Antibody edits against Dictyostelium Tim50

The surface covered by the binder was a short, largely polar helix, the loop leading into it, and neighbouring loops and strands. It belongs to Tim50, a subunit of the mitochondrial inner membrane import translocase of Dictyostelium discoideum. Every structure and binding outcome here was computed, and nothing was measured.

Target sequence: PGGKKYTLVIDIDALTEITKTSKYPTLYKRAGLDFFLDHLRKDYEIYLYFNGNIPQNKYEQLQFKIDTNGKYFTGLLYPETGIKERNQFSKKIEMLDRDPSKVIFIDAASPYDHPNVINIGKFKSNSKDKLLIELLPVLESF

Starting antibody Fv: VH: EVQLVESGGGLVQPGGSLRLSCAASGFTFSSYYMNWVRQAPGKGLEWVSYISSSGSYIYYADSVKGRFTISRDNAKNSLSLQMNSLRDEDTAVYYCARETVEYDSYGMDVWGQGTTVTVSS VL: DIQMTQSPSSVSASVGDRVTITCRASQGISDWLAWYQQKPGKAPKFLIYAASSLQSGVPSRFSGSGSGTDFTLTISSLQPEDFATYYCQQANSFPYTFGGGTKVEIK

In silico complex, binder last:
């Protein structure tokens, strides 16, 4: 089999919202998430990015809640321990050692200096948008 | 009924090695993150190492990096700590501790009774 | 590494007293803080998670508060079984770190 053509790096905040009450935080998935990831994993390496607002000891649990059977994500990306700086994200992309023109970044917040950034905003659990499904034709055109 | 039992402690000379084991029962071991925490005589608690439920993520305290190796065998419900190049300052009671799986809960909710490691010349 | 500073290191108190223990993180940890109780010769017991949430089975006389860098454990009316050493622990980032402990003793 040939290698996958493209690498997709997705900010977890574009896929989910974790709401915290005084006692019971809940993870909500953006509409169409499972279909989106399952469809794209066939042609993409997919990395889940943690932006530093989530404690490291919860990364595997959150990955499991999104990818219960371990079939979507090639790996995780996250900032260095104890540092919550967005510029570390660009460094982590460089560490993947991939052709930058074939790395697509789906960002929830700030633009990055990277040629293929798609910003779809942070998911809010009171939203029923279909942005993930609408994004599929764009990602398939690459 | 949830239980963690450590074993493998003992007296060892500096530079020696020991392997600690932790047997888990009464819960689904493969779903939980695990830690080793130690306590030197008369001193406070010091975190030593962490391993994720699948074993994919492993972290160590700086004081033990390169000398200690944490591992788990989910089929046997066991956690291990291989300790090499032991030093006098490694003398402590070593606890095996289960990390809670609840998303909002951060802490070690079940602890073993500990096993004592004494490193003495 | 995030340093956790507990104070006081010890408290002499009588049954019925209100006891307050503080814990300060060297950098912000949101509410990713746990409290433990340890009696001599025993393993620590999990008391409080997320700075203020009581673990199941923990008496309501225990309460926690704080966010960011400054945290407090309060025992509203000390009981004989509460004489122990208390530790805070940050769970924001590795390495996990504990405070130095606060020993609560009979006056």
């Amino acid at each position: 089999p040939g290698g996958k053509k493209y690498t997709l790096v997705i900010d977890i905040d574009a896929l989910t919202e974790i709401t915290k009450t005084s006692k019971y935080p809940t993870l909500y998935k953006r509409a169409g998430l499972d279909f989106f990831l399952d469809h794209l994993r066939k042609d993409y390496e997919i990395y889940l990015y943690f932006n530093g607002n989530i404690p490291q000891n919860k990364y595997e649990q959150l990955q499991f809640k999104i990818d219960t059977n371990g079939k979507y994500f090639t790996g995780l990306l996250y900032p260095e321990t104890g540092i919550k700086e967005r510029n570390q994200f660009s460094k982590k992309i460089e560490m993947l050692d991939r052709d930058p023109s074939k790395v697509i970044f789906i960002d929830a917040a700030s633009p990055y200096d990277h040629p293929n950034v798609i910003n779809i905003g942070k998911f809010k659990s009171n939203s029923k948008d279909k942005l993930l499904i609408e994004l599929l034709p764009v990602l398939e055109s690459f | 009924e949830v239980q963690l039992v450590e074993s493998g402690g003992g007296l060892v000379q500096p530079g020696g090695s020991l392997r600690l084991s932790c047997a888990a029962s009464g819960f689904t071991f493969s779903s939980y993150y695990m830690n080793w925490v130690r306590q030197a005589p008369g001193k406070g608690l010091e975190w030593v190492s962490y391993i994720s439920s699948s074993g994919s993520y492993i972290y160590y305290a700086d004081s033990v990096k390169g000398r200690f190796t944490i591992s788990r065998d989910n089929a046997k419900n066991s956690l291990s700590l291989q300790m090499n190049s032991l030093r006098d300052e490694d003398t402590a009671v070593y606890y095996c501790a289960r990390e809670t799986v609840e998303y909002d809960s951060y802490g070690m909710d079940v602890w073993g009774q500990g096993t004592t490691v004494t490193v003495s010349s | 590494d995030i340093q956790m500073t507990q104070s006081p290191s010890s408290v002499s108190a009588s049954v019925g007293d209100r006891v307050t223990i503080t814990c300060r993180a060297s950098q912000g940890i949101s509410d990713w803080l746990a409290w433990y109780q340890q009696k001599p010769g025993k393993a620590p017991k999990f008391l409080i998670y997320a700075a203020s949430s009581l673990q199941s089975g923990v008496p309501s006389r225990f309460s926690g508060s704080g966010s960011g860098t400054d945290f407090t454990l309060t025992i509203s009316s000390l009981q004989p079984e509460d004489f122990a050493t208390y530790y805070c622990q940050q769970a924001n980032s590795f390495p996990y770190t504990f405070g130095g402990g606060t020993k609560v003793e009979i006056k």

Binder residues carry H: for the heavy chain or L: for the light chain, and target residues have no prefix. Numbering is sequential along each chain.

The first variant changed H:Tyr33 to Asn and L:Asp31 to Ser. Predicted binding was as poor as at the start. The edits removed a ring from CDR-H1 and a charge from CDR-L1, but neither design could be placed reliably on the target. The variant nevertheless became the reference, the design on which further edits were made and judged.

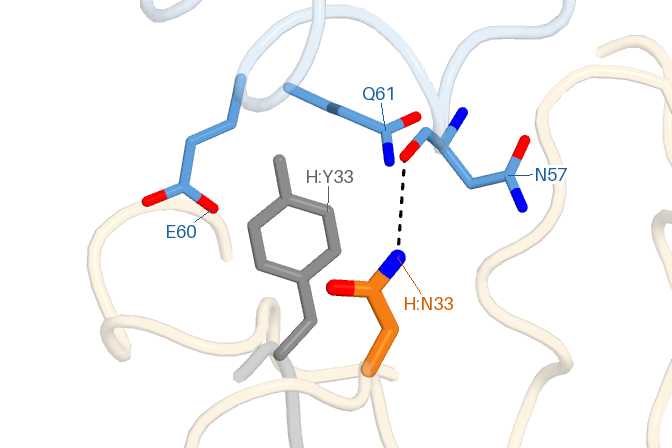
H:Tyr33 to Asn near Asn57, Glu60 and Gln61, with the old side chain gray, the new one orange and target residues blue. Throughout, dashed lines are the polar contacts of just the one model drawn; some don't hold up in repeat predictions, and the text doesn't count them.

Changing H:Asn33 to Ser and H:Tyr103 to Phe left predicted affinity equally poor. Shortening a polar side chain and removing a CDR-H3 hydroxyl gave no dependable binding mode, and neither edit was kept.

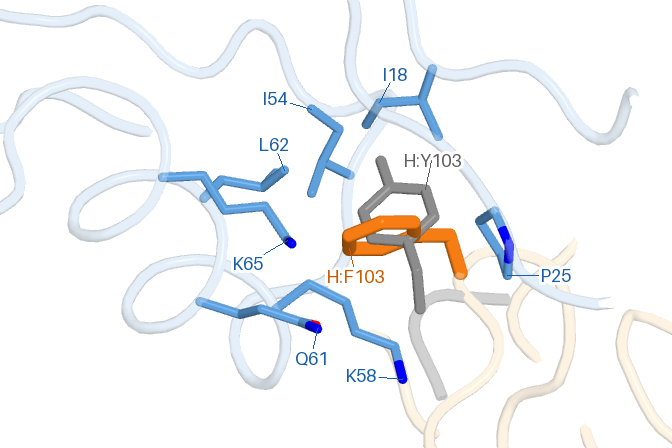
H:Tyr103 to Phe, with target Ile18, Pro25, Lys58 and Leu62.

The next variant combined H:Asn33 to Ser, H:Gly55 to Ser and H:Tyr106 to Trp, with no gain in predicted binding. Even with a larger ring in CDR-H3, the antibody's placement remained uncertain, so the reference stood.

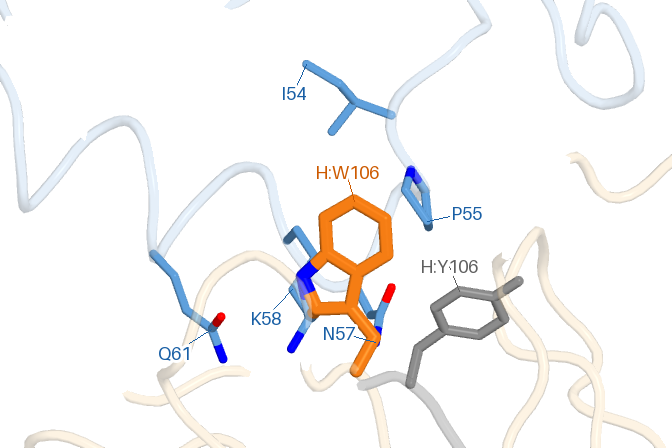
H:Tyr106 to Trp, with target Pro55, Asn57 and Lys58.

H:Ser31 to Asp, H:Asn33 to Ser and H:Tyr103 to Phe together were predicted to bind just as poorly. Adding a negative charge in CDR-H1 to the pair tried earlier produced no interpretable interface, and the edits were dropped.

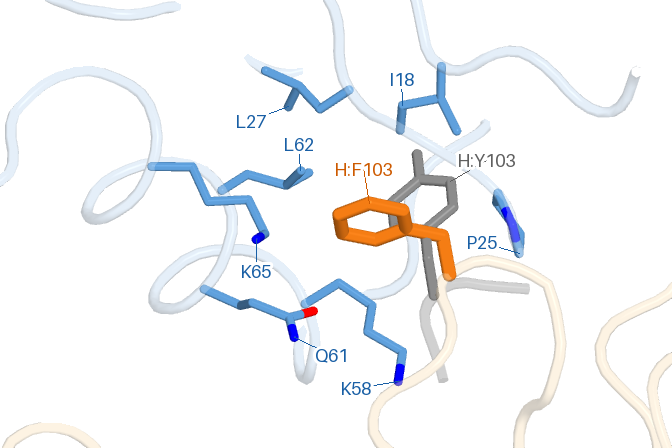
H:Tyr103 to Phe, with target Ile18, Pro25, Leu27 and Leu62.

Changing H:Ser53 to Tyr, L:Ser30 to Tyr and L:Ser93 to Arg was predicted to strengthen binding greatly. The antibody now took up a defined position. H:Tyr53 in CDR-H2 lay against Glu60 on the helix, and L:Tyr30 in CDR-L1 covered Gly52 and Asn53 in the preceding loop. L:Arg93 in CDR-L3 hydrogen bonded to the Ile54 backbone and rested against Gln56. The longer side chains probably reached surface that serine could not, although no single edit could be credited. This became the reference.

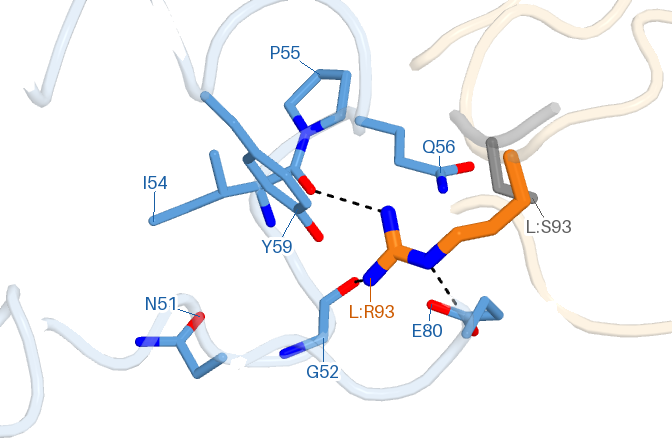
L:Ser93 to Arg, with target Gly52, Ile54, Gln56 and Tyr59.

With H:Ile58 to Thr, H:Tyr103 to Phe and L:Leu54 to Arg, predicted affinity was higher, and all three were carried forward. Of these positions, only H:103 touched the target consistently. Tyrosine had contacted Ile18, Pro25, Leu27, Gln61, Leu62 and Lys65, whereas phenylalanine sat against Ile18, Pro25, Lys58 and Leu62. A ring without a hydroxyl may suit this mostly nonpolar patch, though the other edits could have acted indirectly. Elsewhere, H:Asp104 met Lys20 and L:Gln27 gained a hydrogen bond to the Gly82 backbone.

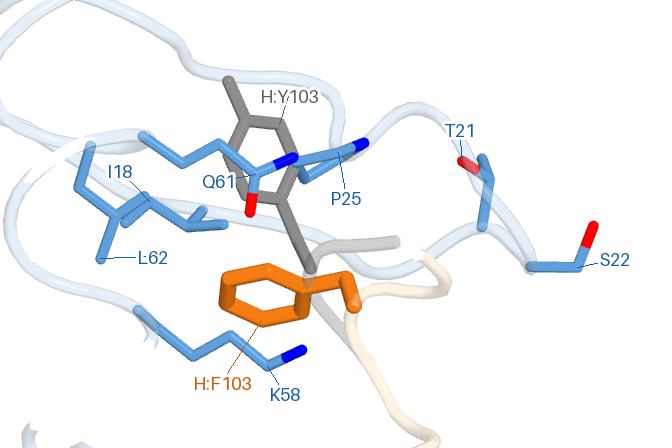
H:Tyr103 to Phe among target Ile18, Pro25, Lys58 and Leu62.

H:Tyr50 to Trp, H:Glu102 to Asp and H:Phe103 to Trp left predicted affinity about the same. H:Trp50 in CDR-H2 lay on Asn57 as tyrosine had, H:Asp102 added a salt bridge to Lys23, and H:Trp103 extended to Lys20. However, H:Glu99 lost its hydrogen bond to Asn57, and the recent H:Asp104 and L:Gln27 contacts disappeared. Gains and losses may have cancelled, and the reference was unchanged.

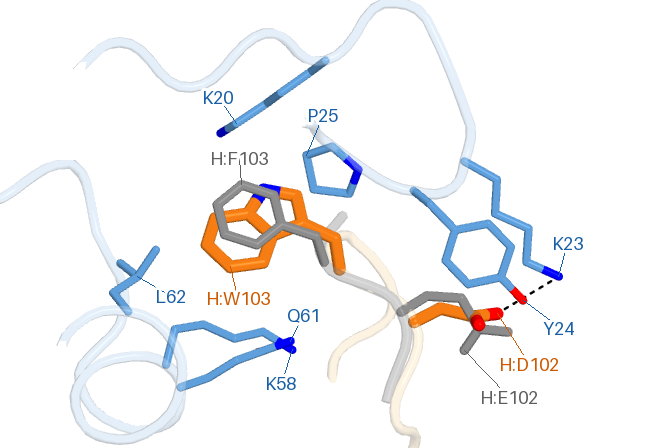
H:Phe103 to Trp and H:Glu102 to Asp, with target Lys20, Lys23, Pro25 and Lys58.

Another variant changed H:Ser52 to Asn, H:Glu102 to Tyr, L:Gln27 to Thr, L:Tyr30 to Thr and L:Phe94 to Ser. Its predicted affinity was far lower, and it was discarded. In the reference, H:Ser52 hydrogen bonded to Glu60, H:Glu102 lay against Lys23, L:Gln27 touched Thr81, L:Tyr30 covered Gly52 and Asn53, and L:Phe94 covered Gln56 and Asn57. Afterwards no reliable placement remained. Disturbing so much of the interface at once probably explains the loss, but the blame could not be divided.

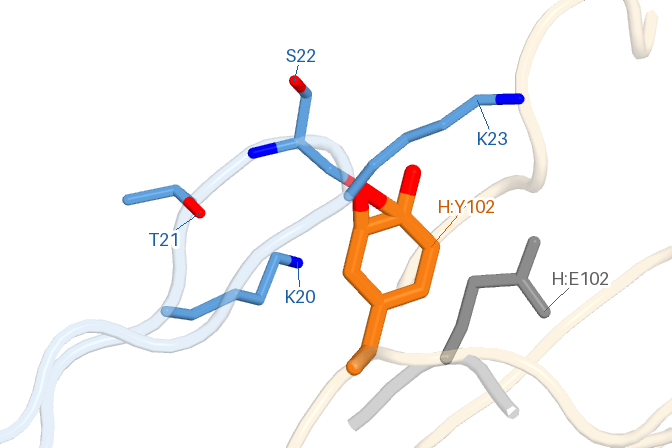
H:Glu102 to Tyr, with target Lys20, Thr21, Ser22 and Lys23.

The combination of H:Asn33 to His, H:Phe103 to Asn and L:Tyr30 to His was predicted to weaken binding and was not kept. H:His33 preserved a hydrogen bond to the Asn57 backbone, and L:His30 added hydrogen bonds to Gly52 and Asn53 while still covering them. H:Asn103 bonded to Lys58 through its backbone but gave up the ring's contacts with Ile18, Pro25 and Leu62. That lost nonpolar packing was the likeliest cause.

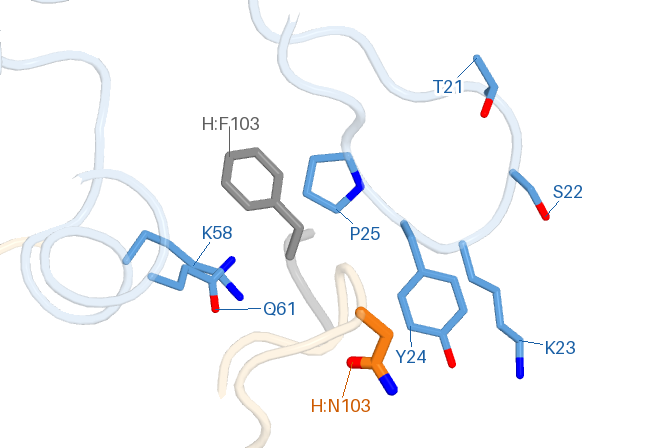
H:Phe103 to Asn, with target Pro25, Lys58 and Gln61.

H:Tyr50 to Trp, H:Glu102 to Asp and H:Phe103 to Trp returned alongside H:Gly107 to Ala and L:Ala91 to Tyr. Predicted affinity was slightly higher, making this the reference. H:Trp50 stayed on Asn57, H:Asp102 kept its backbone bond to Lys58 but left Lys23, and H:Trp103 held Ile18, Pro25 and Lys58 without Leu62. H:Glu99 gained packing against Asn57, and H:Val101 a backbone bond to Lys58. Since the first three edits had been neutral together, the added pair probably tipped the balance. Any effect seemed indirect, as H:Ala107 made no lasting contact and L:Tyr91, like alanine, only grazed Pro55, Gln56 and Asn57.

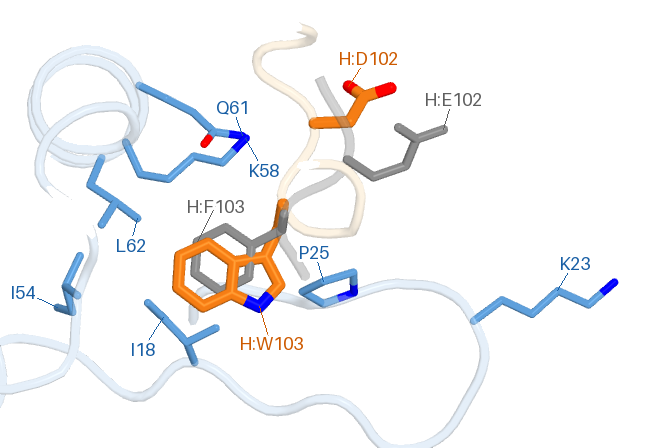
H:Phe103 to Trp and H:Glu102 to Asp, with target Ile18, Lys23, Pro25 and Lys58.

Changing H:Ala107 to Gly and L:Gln89 to Leu lowered predicted affinity slightly, so the reference stayed. Neither position engaged the target before or after, yet H:Tyr53 lost Glu60 and H:Glu99 lost Asn57, while new contacts formed with Lys23, Thr81 and Lys84. Glycine may have loosened CDR-H3, but its effect was not separated from that of the CDR-L3 edit.

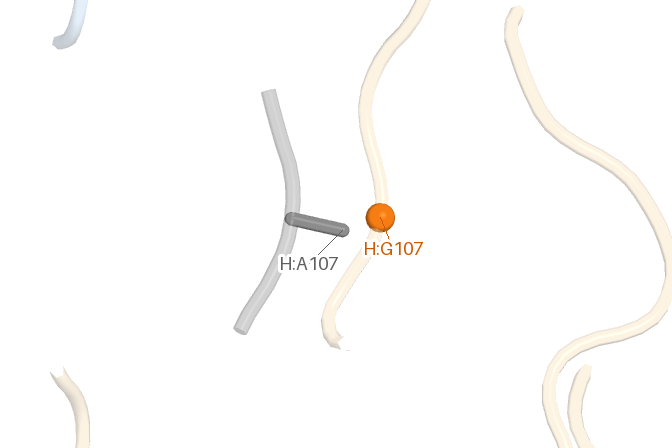
H:Ala107 to Gly, with no target residue close enough to draw.

On its own, H:Asn33 to His made little difference to predicted binding. Asparagine had only brushed Asn57 in this reference, while histidine hydrogen bonded to its backbone. Losing the H:Glu99 packing on Asn57 and the H:Val101 bond to Lys58 may have offset this. Asparagine was retained.

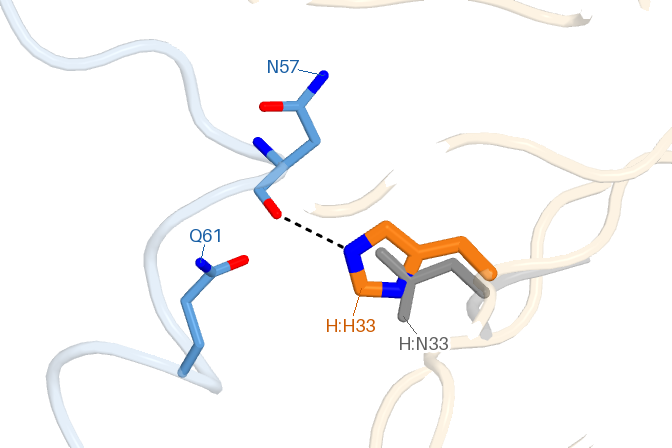
H:Asn33 to His, with target Asn57 and Gln61.

The single edit H:Trp103 to Ile was predicted to weaken binding and was set aside. Isoleucine kept Pro25 but exchanged Ile18 and Lys58 for Leu62 and Lys65. Hydrogen bonds shifted too, with H:Val101 losing Lys58 and H:Tyr57 losing Gln63 as others formed to Glu60 and Tyr78. Hydrophobicity alone seemed insufficient here, perhaps because a broad ring spans the patch better than a branched chain.

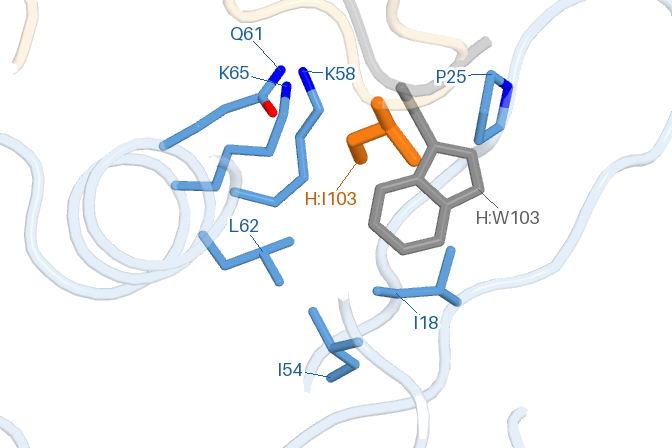
H:Trp103 to Ile, with target Ile18, Pro25, Lys58, Leu62 and Lys65.

For H:Val101 to Thr with H:Tyr106 to Phe, predicted affinity was lower, and neither was adopted. Threonine preserved the backbone bonds to Lys58 and Gln61, but H:Phe106 no longer rested on Lys58 as tyrosine had, and H:Trp103 lost Ile18. New CDR-H3 contacts with Lys23, Tyr24 and Lys58 apparently did not compensate. The tyrosine hydroxyl may have helped seat its ring, although either edit could have shifted the loop.

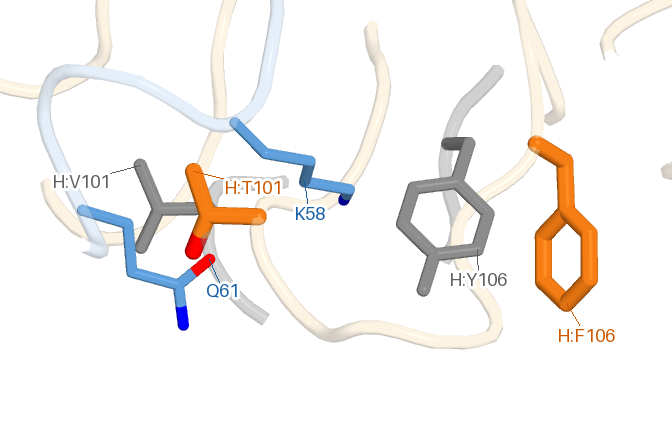
H:Val101 to Thr and H:Tyr106 to Phe, with target Lys58 and Gln61.

The best design was the variant that brought in H:Trp50, H:Asp102, H:Trp103, H:Ala107 and L:Tyr91. It inherited H:Asn33, H:Tyr53, H:Thr58, L:Tyr30, L:Ser31, L:Arg54 and L:Arg93. Its predicted affinity was far higher than at the start, with moderate confidence in the modelled interface.

Final design: VH: EVQLVESGGGLVQPGGSLRLSCAASGFTFSSYNMNWVRQAPGKGLEWVSWISYSGSYTYYADSVKGRFTISRDNAKNSLSLQMNSLRDEDTAVYYCARETVDWDSYAMDVWGQGTTVTVSS VL: DIQMTQSPSSVSASVGDRVTITCRASQGIYSWLAWYQQKPGKAPKFLIYAASSRQSGVPSRFSGSGSGTDFTLTISSLQPEDFATYYCQQYNRFPYTFGGGTKVEIK

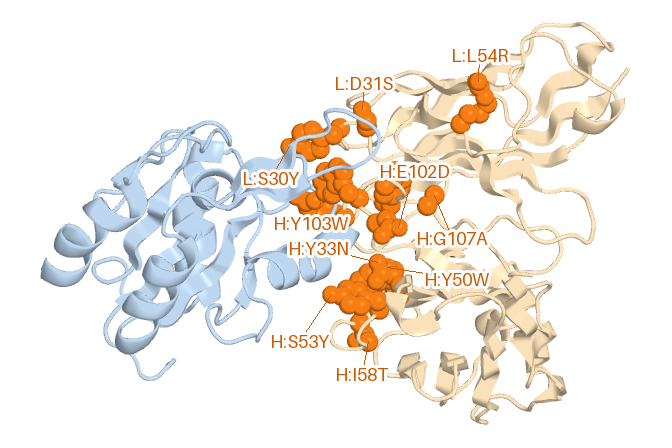
The final complex, with the target pale blue, the binder pale orange and side chains that differ from the start as orange spheres.

Overall, the predictions favored a binder that gripped the target from Gly52 to Gln63 and reached the nonpolar patch at Ile18 and Pro25. Tyrosines at H:53 and L:30 with arginine at L:93 gave the largest gain as a group. Polar side chains at H:52 and H:54 hydrogen bonded to Glu60, rings at H:50 and L:94 covered Asn57, and the CDR-H3 backbone and H:Tyr106 held Lys58. An aromatic ring was favored at H:103, while H:33 accepted asparagine or histidine. The predictions argued against isoleucine at H:103 and, less certainly because the edits came in groups, against asparagine there, small polar residues at L:30 and L:94, and H:Thr101 paired with H:Phe106.